# Replacing side chains in a minibinder against an ester cyclase

The target is an ester cyclase from Chloroflexota.

Target sequence: MKAERTRKEDSMQDDARKALACLASEAINTKDLTLLDAHPGFWETRQVFPYLFIGFPDIQDTVEQQTCDGEWVTTRTTMRGTHTGPFMGLAASGKAVTMMTISLDQIIDGKVVEHFGMADWASALSMIGLIPPAPSDPKK

Starting minibinder: MSDEEFQALVEKLARQKAEDAKAQRKKELGLSPDAELPEEDKEEIYENALLFVTWIFRQVRPYL

Modelled complex:
């Protein structure tokens, strides 16, 4: 009885934590940064996303996979957008970009309190011509 | 590239992004393009632009 309740309670908490870990993606998809305001872990994200949206106003983020371990959720996403706004001195190229992201979120008491994210900016910047393409396949 | 060259590149790009962000904020506030934002706002905009560019360019530095 006690172990069964613990497993059920953990599964419900896992689902709730996974939903909170999607807030950064939801903010991207809706362009509504106020979704992040109650969550201290997103303070940096809150400051930098406006700069992303200037360059890629249509950017969308698809959650591909999540895993949960206690307070921690790992989320893999795919961001897709079109370079239609100014970005780092580069006028809009009209080129499509796709990049994978991975983030690690800590959820405590219904709040995201830490957010650590990595995105494949090497691919995205290469697609819009700001840096050279990375070497492909190991044969190189 | 040296640390000094990398930092100079990041700061140059951050200044460019800050101009984009200032223009966007004026637009959102309904101000003319010629309006001046308060100095505090301009400082915040630059610091956040620097944060954004630094975060991206540290990831791509090996390719530069």
């Amino acid at each position: 009885m006690k172990a069964e309740r613990t497993r059920k309670e953990d599964s419900m908490q896992d689902d709730a934590r996974k939903a909170l870990a999607c807030l950064a993606s939801e903010a991207i998809n809706t362009k509504d940064l106020t979704l992040l305001d109650a969550h201290p872990g997103f303070w940096e994200t809150r400051q930098v996303f406006p700069y992303l949206f200037i360059g890629f106003p249509d950017i969308q983020d698809t959650v591909e996979q999540q895993t949960c371990d206690g307070e921690w959720v790992t989320t893999r996403t795919t961001m897709r957008g079109t370079h239609t706004g100014p970005f780092m001195g580069l006028a809009a190229s009209g080129k499509a970009v796709t990049m994978m992201t991975i983030s690690l979120d800590q959820i405590i008491d219904g709040k995201v309190v830490e957010h650590f994210g990595m995105a494949d900016w090497a691919s995205a910047l290469s697609m819009i011509g700001l840096i050279p393409p990375a070497p492909s396949d190991p044969k190189k | 590239m040296s640390d000094e060259e990398f930092q100079a590149l990041v700061e140059k790009l951050a200044r460019q992004k800050a101009e984009d962000a200032k223009a966007q904020r004026k637009k959102e506030l309904g101000l003319s393009p010629d309006a001046e934002l308060p100095e505090e706002d301009k400082e915040e905009i630059y610091e956040n632009a620097l944060l954004f560019v630094t975060w991206i360019f540290r990831q791509v530095r090996p390719y530069l």

Nothing here is measured in a lab: every structure and every outcome is a computed prediction.

## Along the binder's two helices

The first mutant is W55Y, on the binder's second helix, and the takeaway is that predicted binding holds steady. Binder Trp55 rests against target Trp121, whereas tyrosine touches target Met118 and hydrogen-bonds to the backbone of Gly117. The new interactions seem to offset the lost aromatic contact, and the starting design remains the current lead.

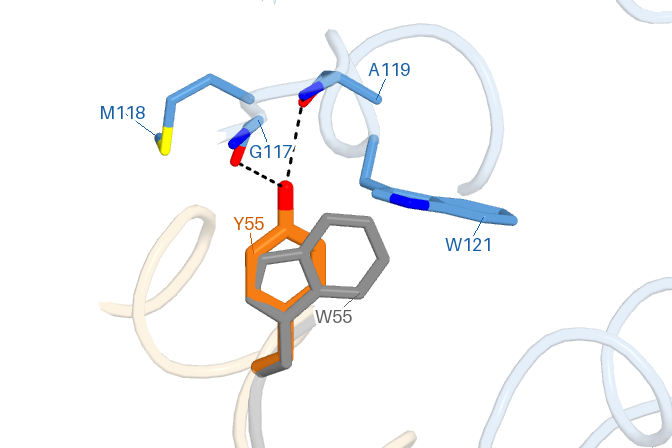
W55Y, with the old side chain in gray, the new one in orange, and target Gly117, Met118, Ala119 and Trp121 in blue. Here and below, any dashes link polar atoms that lie close in one sampled model; the text counts only contacts that most of the models share.

The A49V mutant's engagement with the target is predicted to fade. Ala49, also on the second helix, lies against target Tyr51, and with valine there the binder cannot be placed reliably. A branched side chain may need more room than the ring allows, so alanine stays.

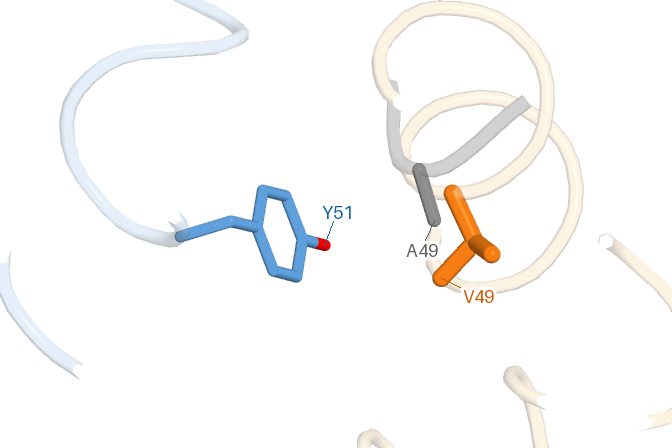
A49V beside target Tyr51.

Next is Q16T, on the first helix, and the result is modelled to bind about as tightly as the current lead. Glutamine and threonine both touch Met88 and Gly89 in a target loop, so the shorter side chain appears to do the same job. The replacement is not kept.

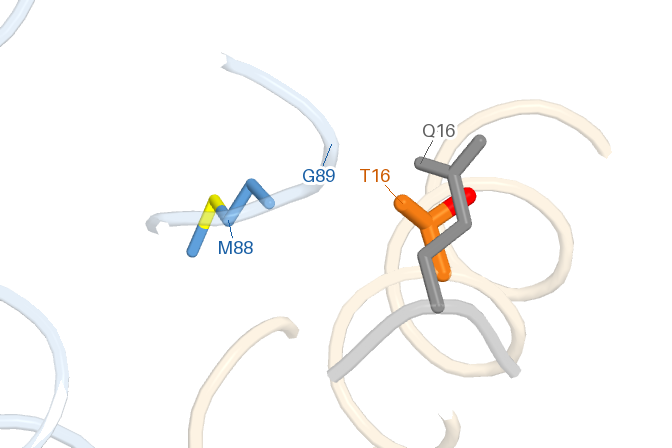
Q16T with target Met88 and Gly89.

Modelling suggests that with F57D the binder loses a great deal of affinity. Phe57, on the second helix, sits among target Met88, Leu125 and Leu130, while the aspartate mutant has no dependable bound structure. Burying a charge among nonpolar side chains is costly, which probably compounds the loss of the ring. Phe57 stays.

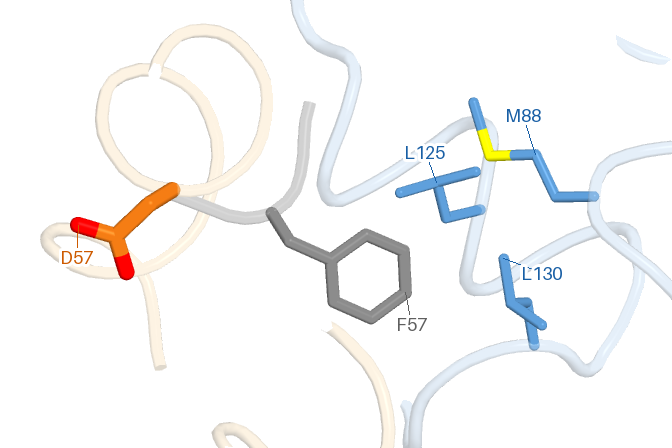
F57D with target Met88, Leu125 and Leu130.

The takeaway for Q16N is that predicted binding improves. Like glutamine, binder Asn16 touches target Met88 and Gly89. Elsewhere, the binder's terminal Leu64 picks up target Ile131, and its Lys17 loses touch with target Phe87. These shifts do not clearly explain the gain, but Q16N is carried forward in the new lead.

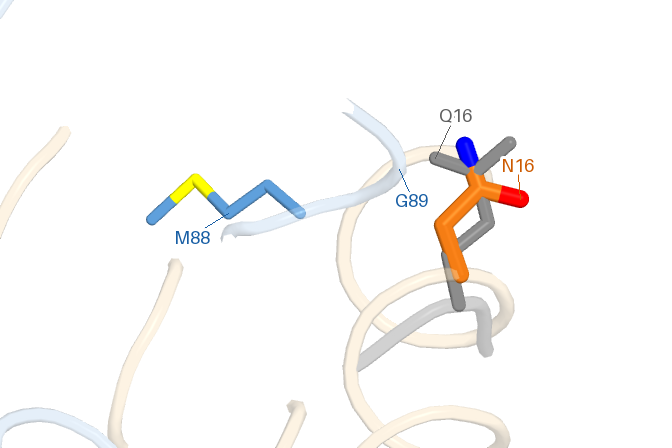
Q16N with target Met88 and Gly89.

## Between the target's Tyr51 helix and Met88 loop

With F52L, engagement is expected to fade sharply. Phe52, on the binder's second helix, bridges two parts of the target: Val48, Tyr51 and Leu52 on a helix, and Phe87 and Met88 on the loop. The mutant yields no trustworthy complex. Leucine is hydrophobic too, but perhaps lacks the broad, flat surface needed to span this site, and it is not adopted.

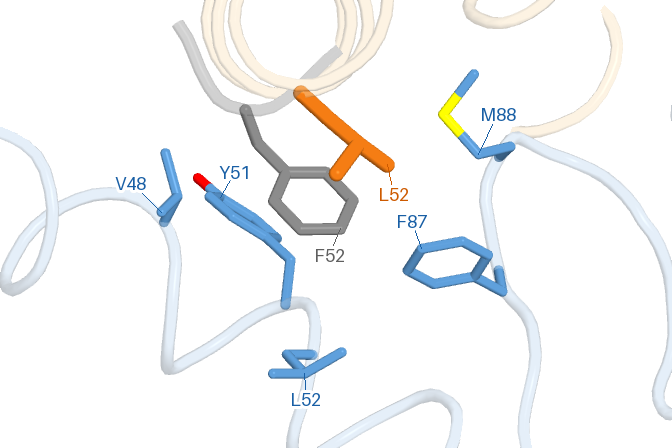
Binder F52L among target Val48, Tyr51, Leu52, Phe87 and Met88.

At the same position comes F52Y, and the result is a far looser binder than the current lead in the prediction. Tyrosine preserves the ring, yet how this mutant would sit on the target is uncertain. Its hydroxyl may find neither room nor a polar partner in the largely nonpolar pocket. The lead keeps Phe52.

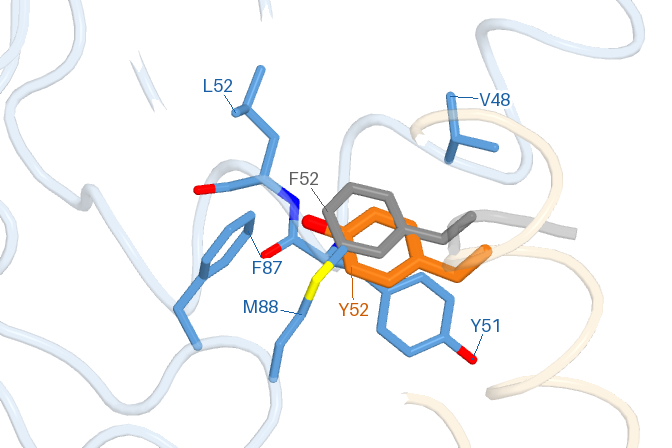
Binder F52Y among target Val48, Tyr51, Leu52, Phe87 and Met88.

Modelling suggests that with D20E, on the first helix, the binder gains affinity. In the current lead, Asp20 touches target Pro86 and hydrogen-bonds to the Met88 backbone. Glutamate keeps both interactions, settles against target Phe87 and Met88, and adds a hydrogen bond to the Gly89 backbone. Nearby, binder Asn16 now bonds to the backbone of target Met88, and binder Lys17 regains target Phe87.

The charge is unchanged, so the benefit probably comes from reach: an extra methylene lets the carboxylate meet more of the loop's backbone. D20E joins Q16N in the lead.

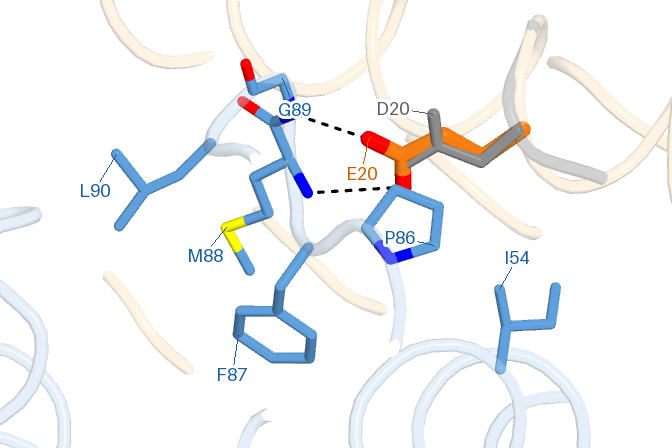
D20E with target Ile54 and the loop from Pro86 to Leu90.

## Around target Gln47 and Tyr51

For I45A, the takeaway is that predicted binding deteriorates badly. Ile45, on the binder's second helix, hydrogen-bonds to target Tyr51 through its backbone, and alanine does the same, so the contacts leave the loss unexplained. The larger side chain might support the binder's own fold. Ile45 is retained.

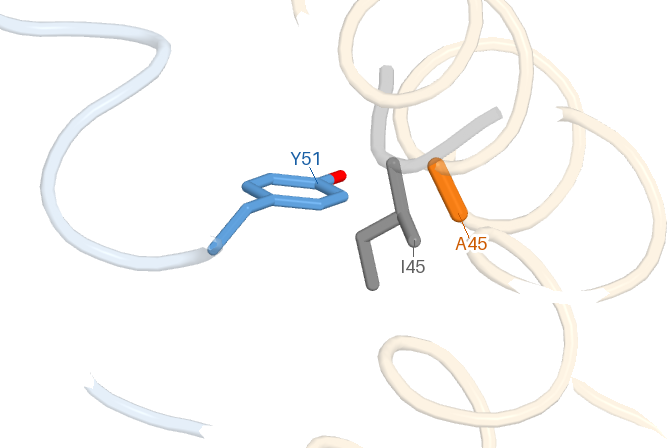
I45A beside target Tyr51.

The N48H mutant's engagement is predicted to remain steady. In the current lead, Asn48, a turn along from Ile45, touches target Tyr51. Histidine keeps that contact and also lies against target Gln47, forming a hydrogen bond with it. Such a bond may be worth little if it merely replaces one to water, and the lead is unchanged.

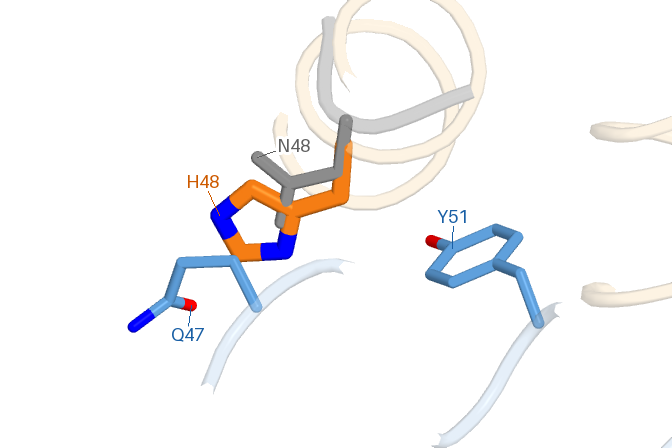
N48H with target Gln47 and Tyr51.

## Facing the target loop from Pro86 to Gly89

Next is V53N, and the result is computed to bind far more loosely than the current lead. Val53, on the second helix, gives target Met88 a nonpolar surface to lean on, and with asparagine no convincing bound arrangement emerges. A polar amide probably suits methionine poorly, and asparagine is also a weak helix former. Valine stays.

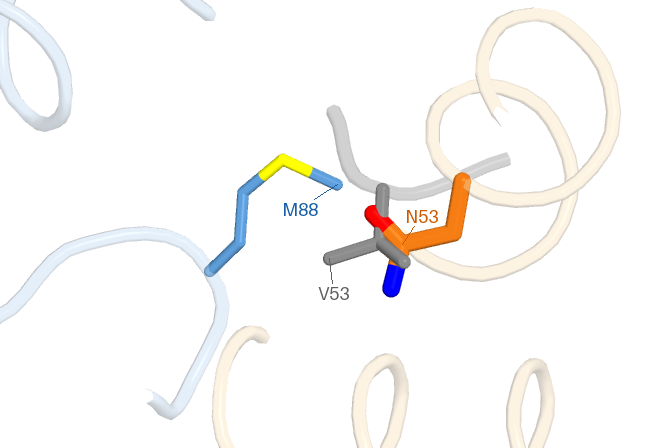
V53N beside target Met88.

Modelling suggests that E20Y costs the binder much of its affinity. Binder Glu20 holds the backbone of target Met88 and Gly89, whereas the tyrosine mutant cannot be positioned with confidence. A bulky ring tipped with a hydroxyl is probably a poor substitute for a carboxylate, and the replacement is dropped.

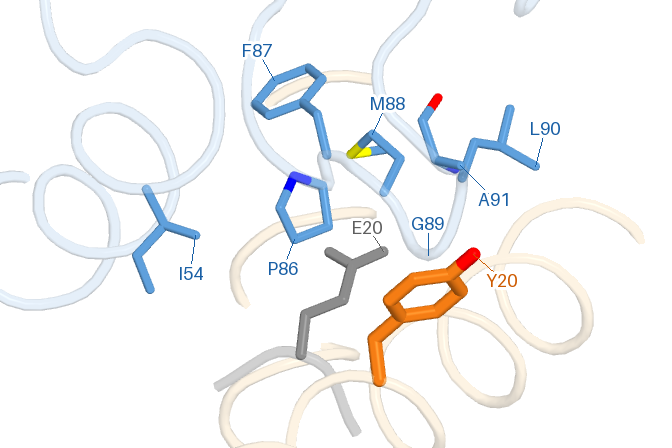
E20Y with target Ile54 and the stretch from Pro86 to Ala91.

For E20W, the takeaway is a steep fall in predicted binding. Again the complex is too uncertain to read new contacts from. Tryptophan offers plenty of surface but cannot accept hydrogen bonds as glutamate does, which may be what the target loop requires. Glu20 stays.

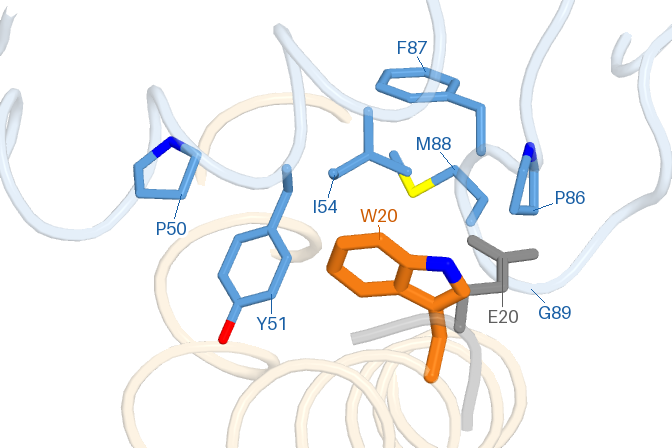
E20W with target Pro50, Tyr51, Ile54 and the loop from Pro86 to Gly89.

F52L returns, now on the lead that includes D20E, and its predicted engagement again fades sharply. Without the phenylalanine linking the target's helix and loop, the binder has no reliable placement. The added loop contacts of binder Glu20 apparently cannot make up for that ring, so Phe52 remains.

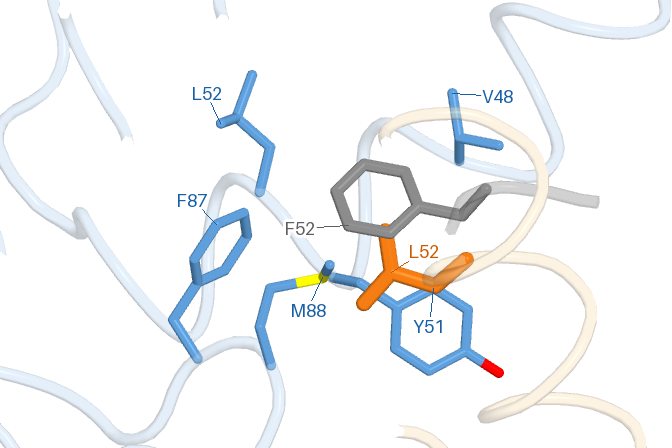
Binder F52L with target Val48, Tyr51, Leu52, Phe87 and Met88.

Next is K17A, on the first helix, and the result is predicted to bind far more tightly than the current lead. Binder Lys17 lies against target Tyr51, Phe87 and Met88 and hydrogen-bonds to the Tyr51 backbone. Alanine only grazes Tyr51 and Met88, so the contacts alone do not account for the gain.

One plausible reading is that holding a long, charged side chain among these largely nonpolar residues costs more than its interactions repay. K17A joins Q16N and D20E in the lead.

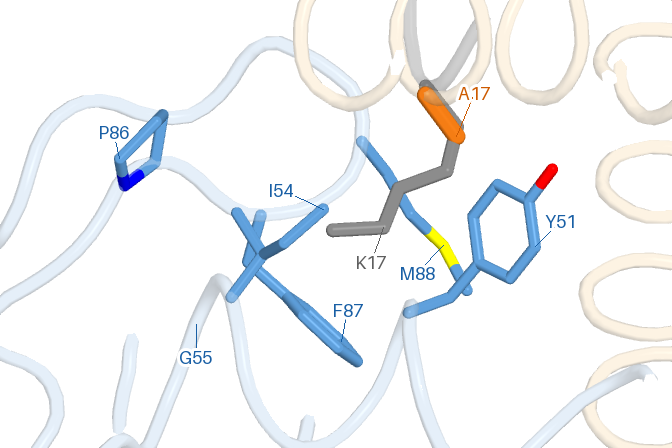
K17A with target Tyr51, Ile54, Gly55, Pro86, Phe87 and Met88.

## From target Ile54 across to Trp121

Modelling suggests that E20M brings a large loss of affinity. Of glutamate's contacts with the target loop, methionine keeps only Pro86, and the backbone hydrogen bonds disappear. Binder Gln24 also loses target Ile54.

Elsewhere, binder Ala17 meets target Tyr51, the backbone of binder Ala49 hydrogen-bonds to that tyrosine, and binder Ile56 reaches target Met88. Methionine is about as long as glutamate, so the missing carboxylate is the likely problem. The lead keeps Glu20.

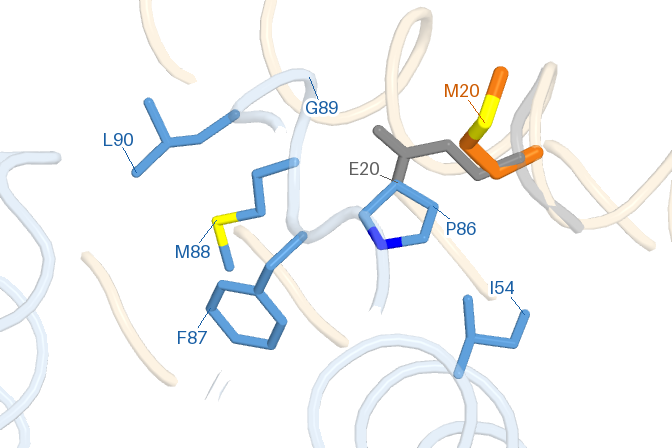
E20M with target Ile54 and the loop from Pro86 to Leu90.

The takeaway for I56F is that predicted binding deteriorates greatly. Ile56, on the second helix, touches target Trp121 and Leu125. Phenylalanine keeps Trp121 but trades Leu125 for Met88, and the binder's neighbouring Phe57 loses Leu125 too. Binder Ala17 and Ala49 gain the same links to target Tyr51 as in E20M, and binder Trp55 meets target Glu44. The larger ring may lever the helix away from target Leu125, and it is not kept.

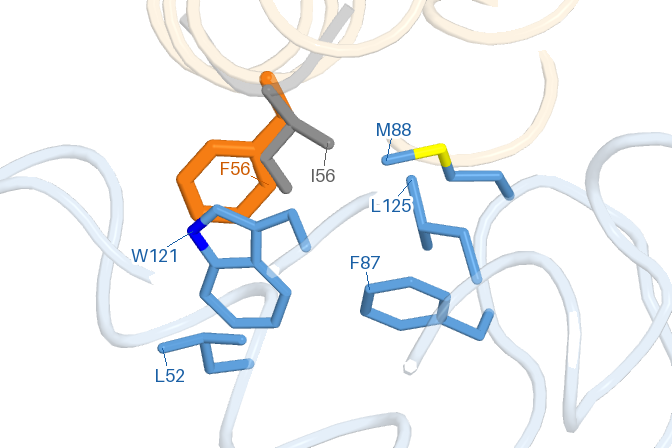
I56F with target Leu52, Phe87, Met88, Trp121 and Leu125.

The E20I mutant's engagement is expected to fall off steeply. Isoleucine touches target Ile54 and Pro86 but gives up Phe87, Met88 and the hydrogen bonds to the loop. Binder Ala17, Ala49 and Ile56 gain the same contacts as in E20M. Once more, nonpolar packing seems unable to stand in for the carboxylate, and Glu20 stays.

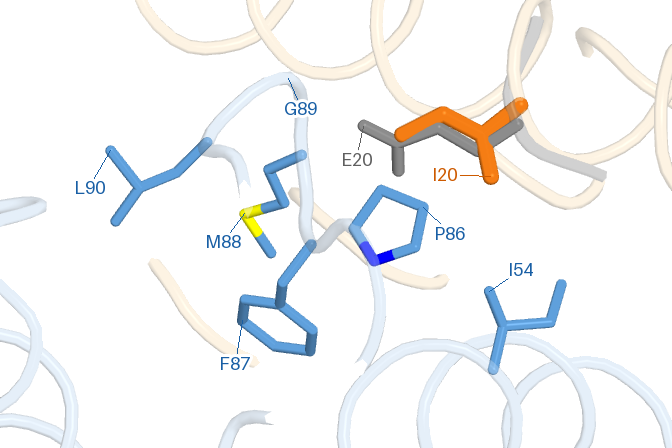
E20I with target Ile54 and the loop from Pro86 to Leu90.

## The interface as a whole

The best design carries Q16N, K17A and D20E. It is predicted to bind far better than the starting minibinder, and its interface is modelled with confidence.

Final sequence: MSDEEFQALVEKLARNAAEEAKAQRKKELGLSPDAELPEEDKEEIYENALLFVTWIFRQVRPYL

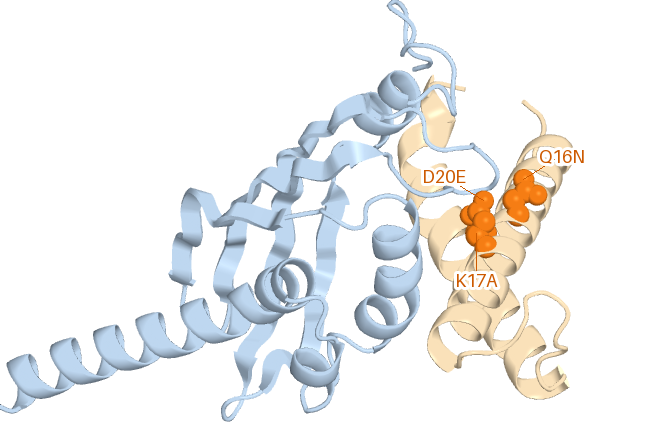
The final complex, with the target in pale blue, the binder in pale orange and the side chains that differ from the start as orange spheres.

The predictions favor a closely fitted hydrophobic face on the binder's second helix. Phe52 spans the target's Tyr51 helix and Met88 loop, Val53 and Phe57 also meet target Met88, and Ile56 covers target Trp121 and Leu125. Alanine is preferred to valine at binder position 49, and isoleucine to alanine at 45. Positions 48 and 55 are more forgiving, accepting histidine and tyrosine respectively.

On the first helix, the predictions favor glutamate at position 20 to hydrogen-bond with the target loop's backbone, asparagine at 16 beside it, and a small alanine in place of lysine at 17. They argue against aromatic or nonpolar residues at 20, polar or charged ones at 53 and 57, a bulky ring at 56, and even close relatives of phenylalanine at 52.